The target is the uncharacterized protein MJ0123 from Methanocaldococcus jannaschii.

Target sequence: MKINENKKDIKDIVNEILISLNINESINIEIKPMKQKIASFSFKTKTLRLNKYVVENFDEELLHYIILHELIHFKIKSINHGIKFENELRNYFSKNECDEIELKIIQKLI

Starting antibody Fv, numbered sequentially along each chain: VH: QVQLQESGPGLVKPSQTLSLTCSFSGFSLSDPDIAAGWIRQPSGKGLEWLAHIIGERATLYNPSLKSRLTISKDTSKNQVSLKITSVTAADTAVYFCARAGLKEPGKPSWGQGTLVTVSS VL: DIQMTQSTSSLSASVGDRVTITCRASQSAGFLVNWYQQKPGKAVKLLIYWALNRQSGVPSRFSGSGSGTDYTLTISSLQQEDFATYFCQQTPGGPVTFGQGTKLEIK

Predicted starting complex, target first:
Amino acid sequence: MKINENKKDIKDIVNEILISLNINESINIEIKPMKQKIASFSFKTKTLRLNKYVVENFDEELLHYIILHELIHFKIKSINHGIKFENELRNYFSKNECDEIELKIIQKLI
Amino acid sequence: QVQLQESGPGLVKPSQTLSLTCSFSGFSLSDPDIAAGWIRQPSGKGLEWLAHIIGERATLYNPSLKSRLTISKDTSKNQVSLKITSVTAADTAVYFCARAGLKEPGKPSWGQGTLVTVSS
Amino acid sequence: DIQMTQSTSSLSASVGDRVTITCRASQSAGFLVNWYQQKPGKAVKLLIYWALNRQSGVPSRFSGSGSGTDYTLTISSLQQEDFATYFCQQTPGGPVTFGQGTKLEIK
Repeated sequence: MKINENKKDIKDIVNEILISLNINESINIEIKPMKQKIASFSFKTKTLRLNKYVVENFDEELLHYIILHELIHFKIKSINHGIKFENELRNYFSKNECDEIELKIIQKLI
Repeated sequence: QVQLQESGPGLVKPSQTLSLTCSFSGFSLSDPDIAAGWIRQPSGKGLEWLAHIIGERATLYNPSLKSRLTISKDTSKNQVSLKITSVTAADTAVYFCARAGLKEPGKPSWGQGTLVTVSS
Repeated sequence: DIQMTQSTSSLSASVGDRVTITCRASQSAGFLVNWYQQKPGKAVKLLIYWALNRQSGVPSRFSGSGSGTDYTLTISSLQQEDFATYFCQQTPGGPVTFGQGTKLEIK
């Protein structure tokens, strides 16, 4: 599988976000074909799973947002997008910035 | 079960505004992970993407048509609407509404389409 | 913007034949290519998403392949009900665009 666009290694992006979120726990990273999702996090196995085609074809801005989104769930130990999740996300992006990034993501998925 | 139902005027005179509505069931448009939008197919031609809306105000428009398009949603009615101004015969098409989600990248859902004819 | 080209507008084949329909992107579409089936008077049906993945409920005779700029839909043994027009779609290159369509006619 080729990544020839001079973007950061995906593991470096994940590590930067772990540090930024003050997550000291070790996690597993899996890059695999996925039929139903662009990313997921398993609390049981502490595994961040990233869709292989997303990693290969999305730019770093979108990958950063997707990984941050999943790792906030790990940080707060919840799958819910309530106030606690929102507060963590706002440390990184304004509401307008989230809207713009999500629009770029959904455009690739429509 | 996700269902999408287009509703439109059938016939519109040239220079008027074409208004379309899509009603959704089986999910909520208040979900921030859901995008809804419109694709059309002119008679005997291919498919042409028009617009999508996600969240409260995030909109994407086909740049070649952007000046004539307005997409909006009404979460209380679970509906998405499209307006096309200054229509001509070139706007005669079957109009499809569609849904996409961040969690389901390979499962776009389309309605059955509604024919709109622009004629004097 | 990425343009999708289906160089064959019409294709004739017999029941049982192996059929391939091709789509070329003007620049890399990065596997973000879908294939749709459209029959007259019917809703558009997703067959293949992200170049390789068959949608649930789609017969196993349909498959997708390709990468970069070149993508292919294959029907391994054509059936009577496969008479339809087939479109490819890309998303990574700005506006969503579709190929012009390939009409499959059964002899």

Every structure and effect described here is a computational prediction, not a measurement.

## Candidate 1: L60S/P105Y

With heavy-chain L60S/P105Y, predicted binding stays as poor as at the start. The edits put a small polar side chain in CDR-H2 and an aromatic ring in CDR-H3. Neither sequence docks convincingly, so there are no contacts to compare, and the parent sequence stands.

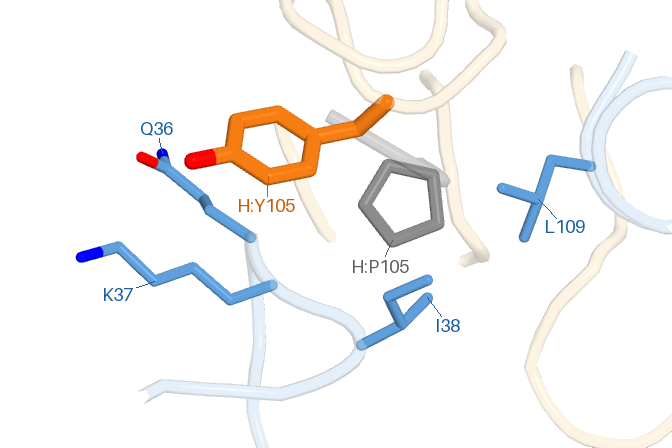
Heavy-chain P105Y, with the old side chain in gray, the new one in orange, and target Gln36, Lys37, Ile38 and Leu109 in blue. The close-ups each come from a single predicted structure, whose polar contacts are dashed; the text follows the consensus of the predictions, so the two can differ.

## Candidate 2: K107S

Heavy-chain K107S is predicted to strengthen binding slightly and is carried forward. The complex now takes on a defined arrangement, although this CDR-H3 serine makes no consistent contact with the target. Removing a long, positive side chain may help the loop settle indirectly.

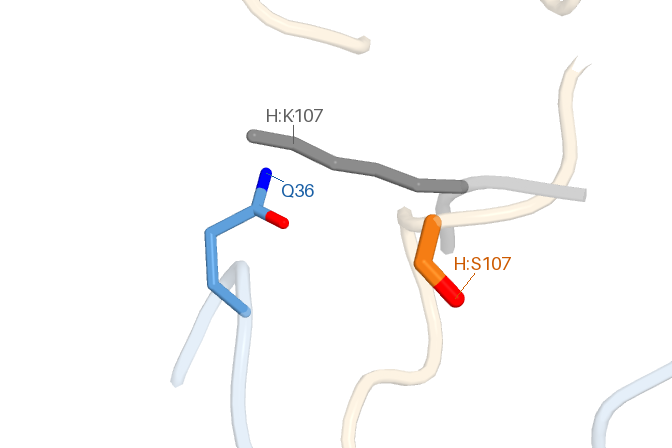
Heavy-chain K107S, shown with target Gln36.

## Candidate 3: P105Y/Q89Y

Heavy-chain P105Y with light-chain Q89Y is disfavored by the calculation, and both are dropped. In the parent sequence, the proline rests against target Lys37 and Ile38, while the CDR-L3 glutamine hydrogen-bonds to the backbone of target Ile110. With two tyrosines, the antibody cannot be placed reliably. Either ring may be too bulky for its site.

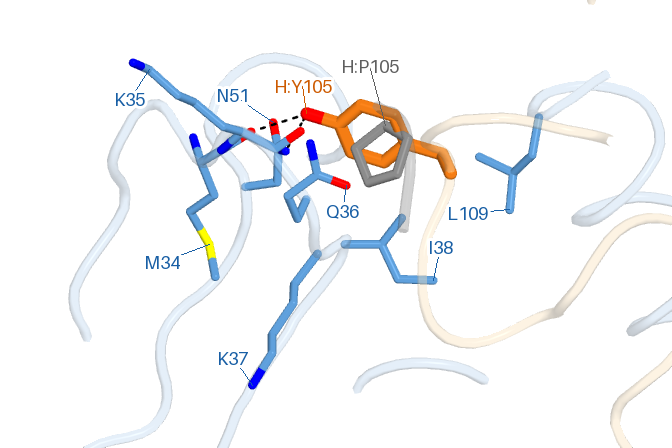
Heavy-chain P105Y with target Met34 through Ile38, Asn51 and Leu109.

## Candidate 4: V96N

Light-chain V96N leaves predicted binding about the same and is not kept. The CDR-L3 valine lies against target Ile110, a natural hydrophobic pairing. With polar asparagine the docking becomes uncertain, so contacts cannot explain why the outcome changes so little.

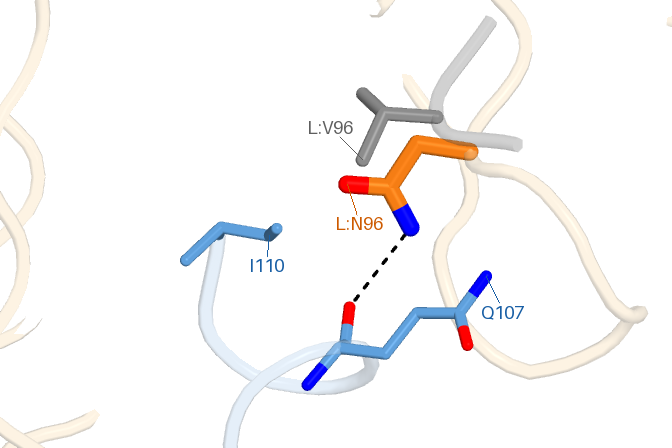
Light-chain V96N with target Gln107 and Ile110.

## Candidate 5: K103R/P95V

Heavy-chain K103R with light-chain P95V is predicted to stabilize the complex, and both enter the parent sequence. In CDR-H3, arginine preserves the lysine's packing and main-chain hydrogen bond with target Ile38. It gives up a salt bridge to target Glu70 and a hydrogen bond to His69, lying against that histidine instead, as a flat guanidinium group readily can. Heavy-chain Pro105 also gains contact with target Leu109.

The light-chain proline only grazes target Gln107, and the valine has no lasting contact. That makes arginine the more obvious contributor, though a change in CDR-L3 flexibility could also matter.

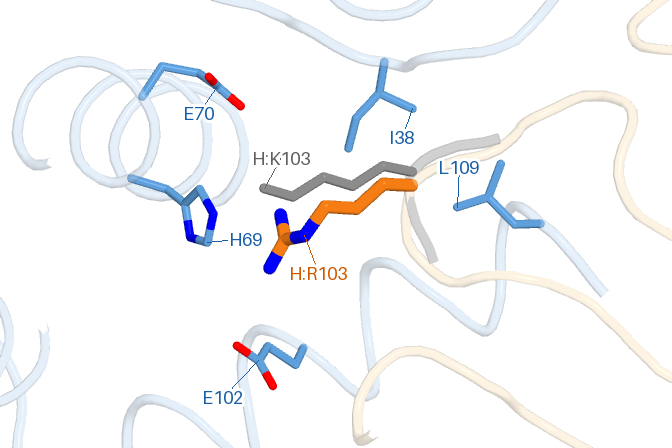
Heavy-chain K103R with target Ile38, His69, Glu70, Glu102 and Leu109.

## Candidate 6: G101H/G94S

For heavy-chain G101H with light-chain G94S, predicted binding is much stronger, and both are retained. The CDR-H3 histidine, like the glycine, only brushes target Ile106 and Leu109. In CDR-L3, a marginal contact with target Gln107 gives way to hydrogen bonds from the backbones of light-chain Ser94 and Gly93. Meanwhile, heavy-chain Arg103 loses its packing against target Ile38, and light-chain Trp50 its hydrogen bond to the target Lys108 backbone.

Replacing two glycines plausibly stiffens the loops in a useful shape, but their contributions cannot be separated.

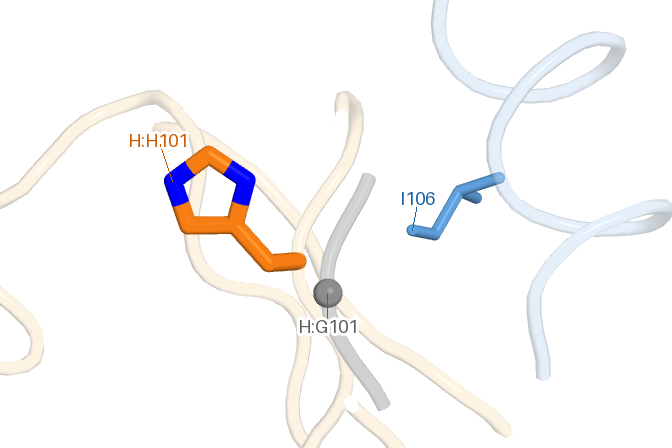
Heavy-chain G101H, shown with target Ile106.

## Candidate 7: R57D/L52D

Heavy-chain R57D with light-chain L52D probably weakens predicted binding, and the pair is set aside. Unlike the unengaged arginine, the CDR-H2 aspartate forms a salt bridge with target Lys95, but it also approaches the negative Asp99. The CDR-L2 aspartate turns a faint contact with target Tyr53 into a hydrogen bond. Amid other packing shifts, heavy-chain Arg103 loses its hold on target His69, which may outweigh these gains.

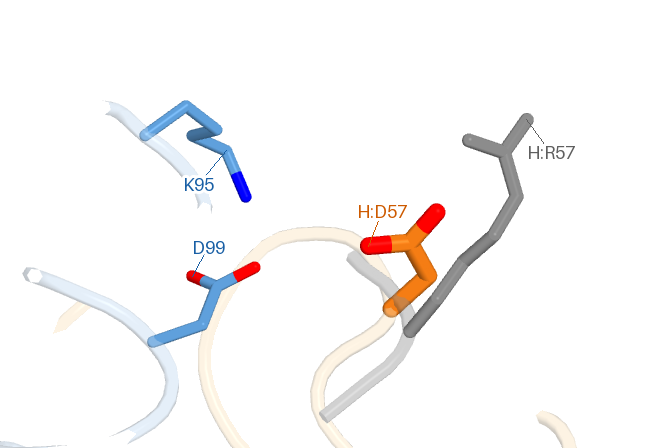
Heavy-chain R57D with target Lys95 and Asp99.

## Candidate 8: R103K/Y49Q

Heavy-chain R103K with light-chain Y49Q is computed to be highly unfavorable and is discarded. In the parent sequence, the arginine engages target Ile38 and His69, while the framework tyrosine lies along target Lys35 and hydrogen-bonds to its backbone. The edited antibody has no dependable binding mode. Since lysine at heavy-chain position 103 permits docking in candidate 2, losing the tyrosine may add to the damage, though that edit is not isolated.

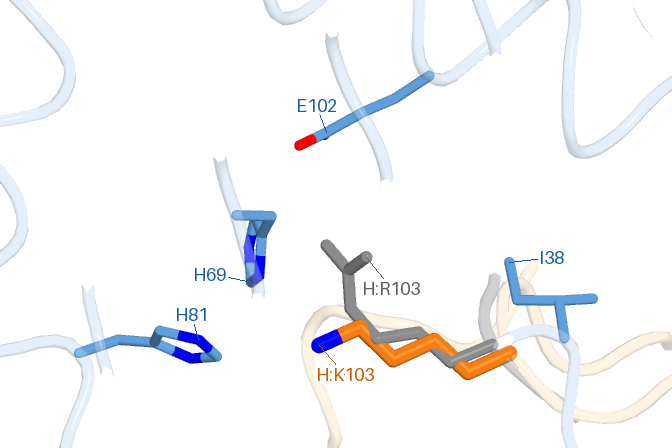
Heavy-chain R103K with target Ile38, His69, His81 and Glu102.

## Candidate 9: R57D/P92Y

Heavy-chain R57D with light-chain P92Y is slightly favored by the calculation, giving a new parent sequence. The aspartate again pairs with target Lys95 at the price of nearing Asp99. Where the CDR-L3 proline scarcely reaches target Lys108, tyrosine hydrogen-bonds to it through the main chain and also packs against target Asn57. Because candidate 7 shares R57D, the difference between the two points to their light-chain edits.

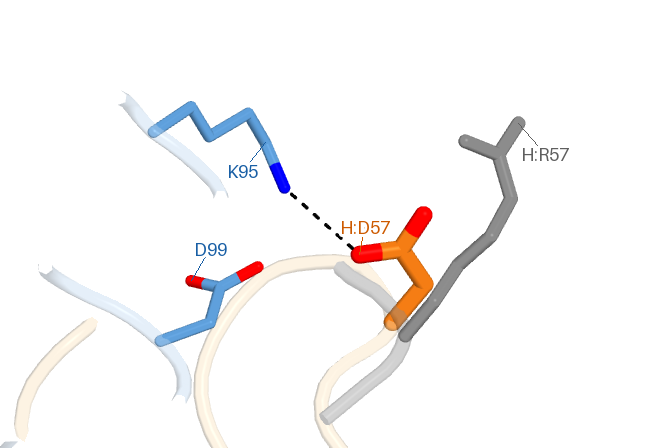
Heavy-chain R57D, shown with target Lys95 and Asp99.

## Candidate 10: A100I

Heavy-chain A100I is computed to be roughly neutral, so alanine stays. The larger CDR-H3 side chain extends its contact from target Ile110 to Ile106 and Leu109. Other contacts rearrange: heavy-chain Trp49 picks up target Gln107, for example, while heavy-chain Pro105 leaves target Gln36 and Leu109. The gains and losses appear to cancel.

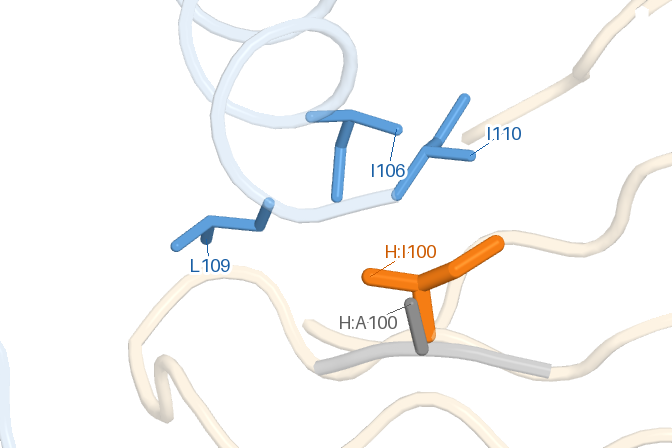
Heavy-chain A100I with target Ile106, Leu109 and Ile110.

## Candidate 11: D57R/R103E

Heavy-chain D57R/R103E is predicted to destabilize the complex and is not adopted. Restoring Arg57 removes both the salt bridge to target Lys95 and the like-charge approach to Asp99. Heavy-chain Glu103 keeps the main-chain bond to target Ile38 and pairs with Lys37, but loses His69 and sits near Glu70. Repulsion there and the missing histidine contacts are plausible costs, although either edit could contribute.

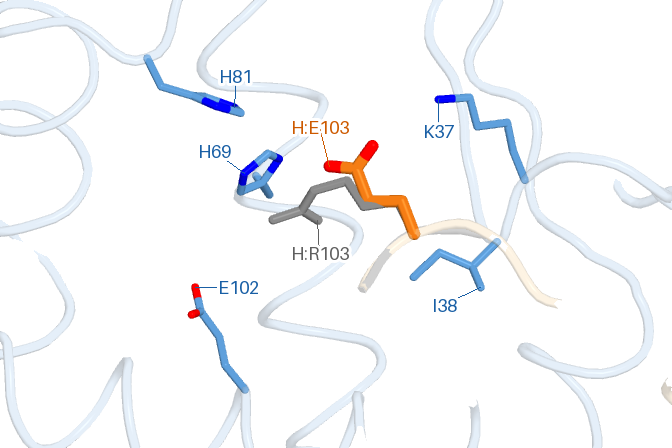
Heavy-chain R103E with target Lys37, Ile38, His69, His81 and Glu102.

## Candidate 12: E56W/S94Y

With heavy-chain E56W and light-chain S94Y, predicted binding is far weaker, and the parent sequence is unchanged. The CDR-H2 tryptophan, like the glutamate, only skims target Lys95, and the tyrosine retains the serine's backbone hydrogen bond to target Gln107. Heavy-chain Pro105 loses target Gln36, but the contacts do not account for so large a drop.

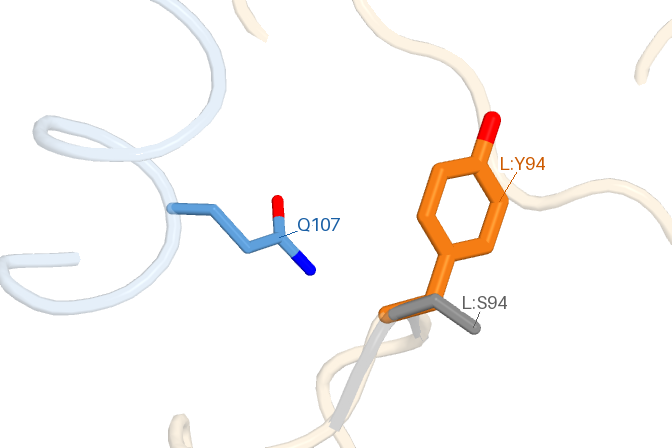
Light-chain S94Y with target Gln107.

## Candidate 13: I54L

Heavy-chain I54L is computed to be slightly favorable and is kept. This CDR-H2 residue stays against target Ile106 while exchanging Leu103 for Glu102. Size and hydrophobicity hardly change, so leucine's different branching presumably fits the helix surface a little better.

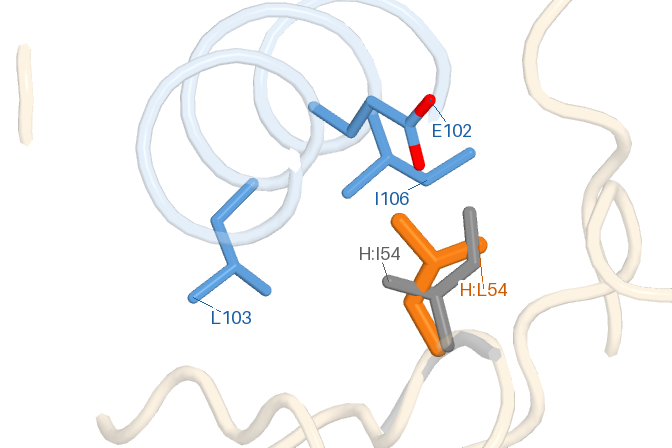
Heavy-chain I54L with target Glu102, Leu103 and Ile106.

## Candidate 14: H101L

Heavy-chain H101L is predicted to weaken binding, so histidine remains. Both side chains make only glancing contact with target Ile106 and Leu109. However, heavy-chain Arg103 loses its hydrogen bond to target His69 while gaining packing with Ile38 and a salt bridge to Glu102. Light-chain Phe31 also leaves target Tyr53. Histidine may therefore act by positioning the loop around it.

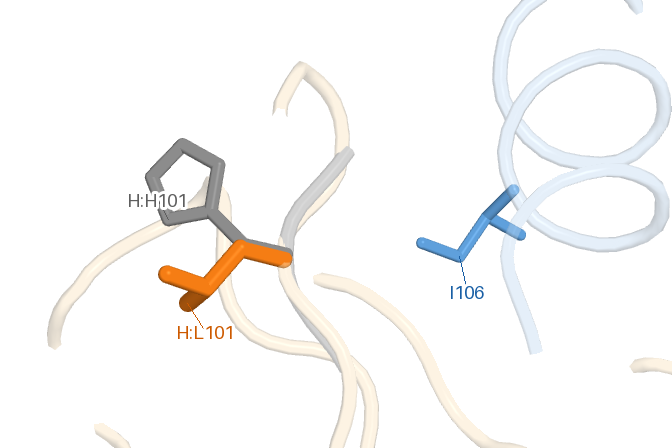
Heavy-chain H101L, shown with target Ile106.

## Candidate 15: E104H/N53T

Heavy-chain E104H with light-chain N53T makes little difference to predicted binding, and neither is retained. The CDR-H3 histidine rests on target Lys37, whereas the glutamate only grazes Gln36 and Leu109. The CDR-L2 threonine firms up a slight contact with target Lys35, but heavy-chain Pro105 loses target Gln36. Extra packing against flexible lysines may be worth little.

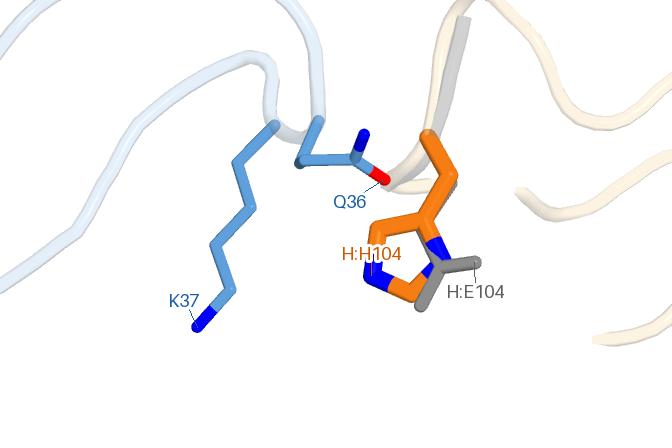
Heavy-chain E104H with target Gln36 and Lys37.

## What the predictions favor

The best design is candidate 13, with predicted binding far stronger than at the start and a confidently modelled interface. It carries heavy-chain I54L/R57D/G101H/K103R/K107S and light-chain P92Y/G94S/P95V.

Final sequence: VH: QVQLQESGPGLVKPSQTLSLTCSFSGFSLSDPDIAAGWIRQPSGKGLEWLAHILGEDATLYNPSLKSRLTISKDTSKNQVSLKITSVTAADTAVYFCARAHLREPGSPSWGQGTLVTVSS VL: DIQMTQSTSSLSASVGDRVTITCRASQSAGFLVNWYQQKPGKAVKLLIYWALNRQSGVPSRFSGSGSGTDYTLTISSLQQEDFATYFCQQTYGSVVTFGQGTKLEIK

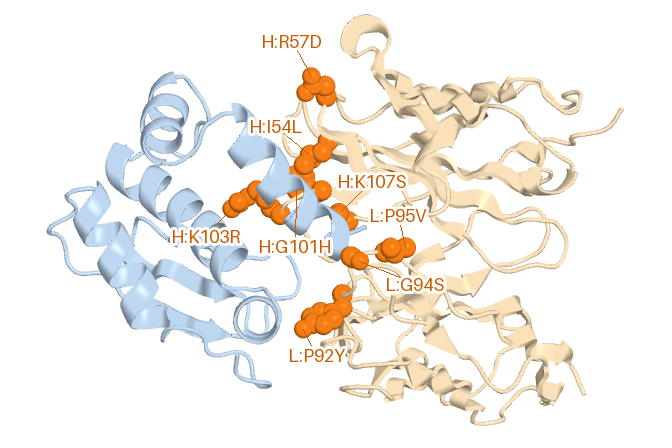
The final complex, with the target in pale blue, the binder in pale orange, and side chains that differ from the start as orange spheres.

The predictions favor a binder that surrounds the target's C-terminal helix with largely nonpolar side chains. Heavy-chain Ala35, Leu54 and Leu102 cover target Ile106, while heavy-chain Trp49, His52, Ala100 and Pro108 join light-chain Val96 around target Ile110. Light-chain Gln89, Thr91, Tyr92 and Gly93 add hydrogen bonds, many through the backbone, across target Gln107, Lys108 and Ile110.

Beside the helix, the preferred residue at heavy-chain position 103 is arginine, spanning target Ile38 and His69, with histidine rather than leucine at heavy-chain position 101. Light-chain aromatics complete the modelled interface: Tyr49 on target Lys35, Phe31 and Trp50 on target Tyr53, and Tyr92 on target Asn57.

The calculations disfavor the paired edits that replace heavy-chain Arg103, especially alongside loss of light-chain Tyr49. They also disfavor large aromatics at heavy-chain 105 with light-chain 89, or at heavy-chain 56 with light-chain 94. An added contact or salt bridge is no guarantee of stronger predicted binding, particularly when existing CDR-H3 contacts are lost in exchange.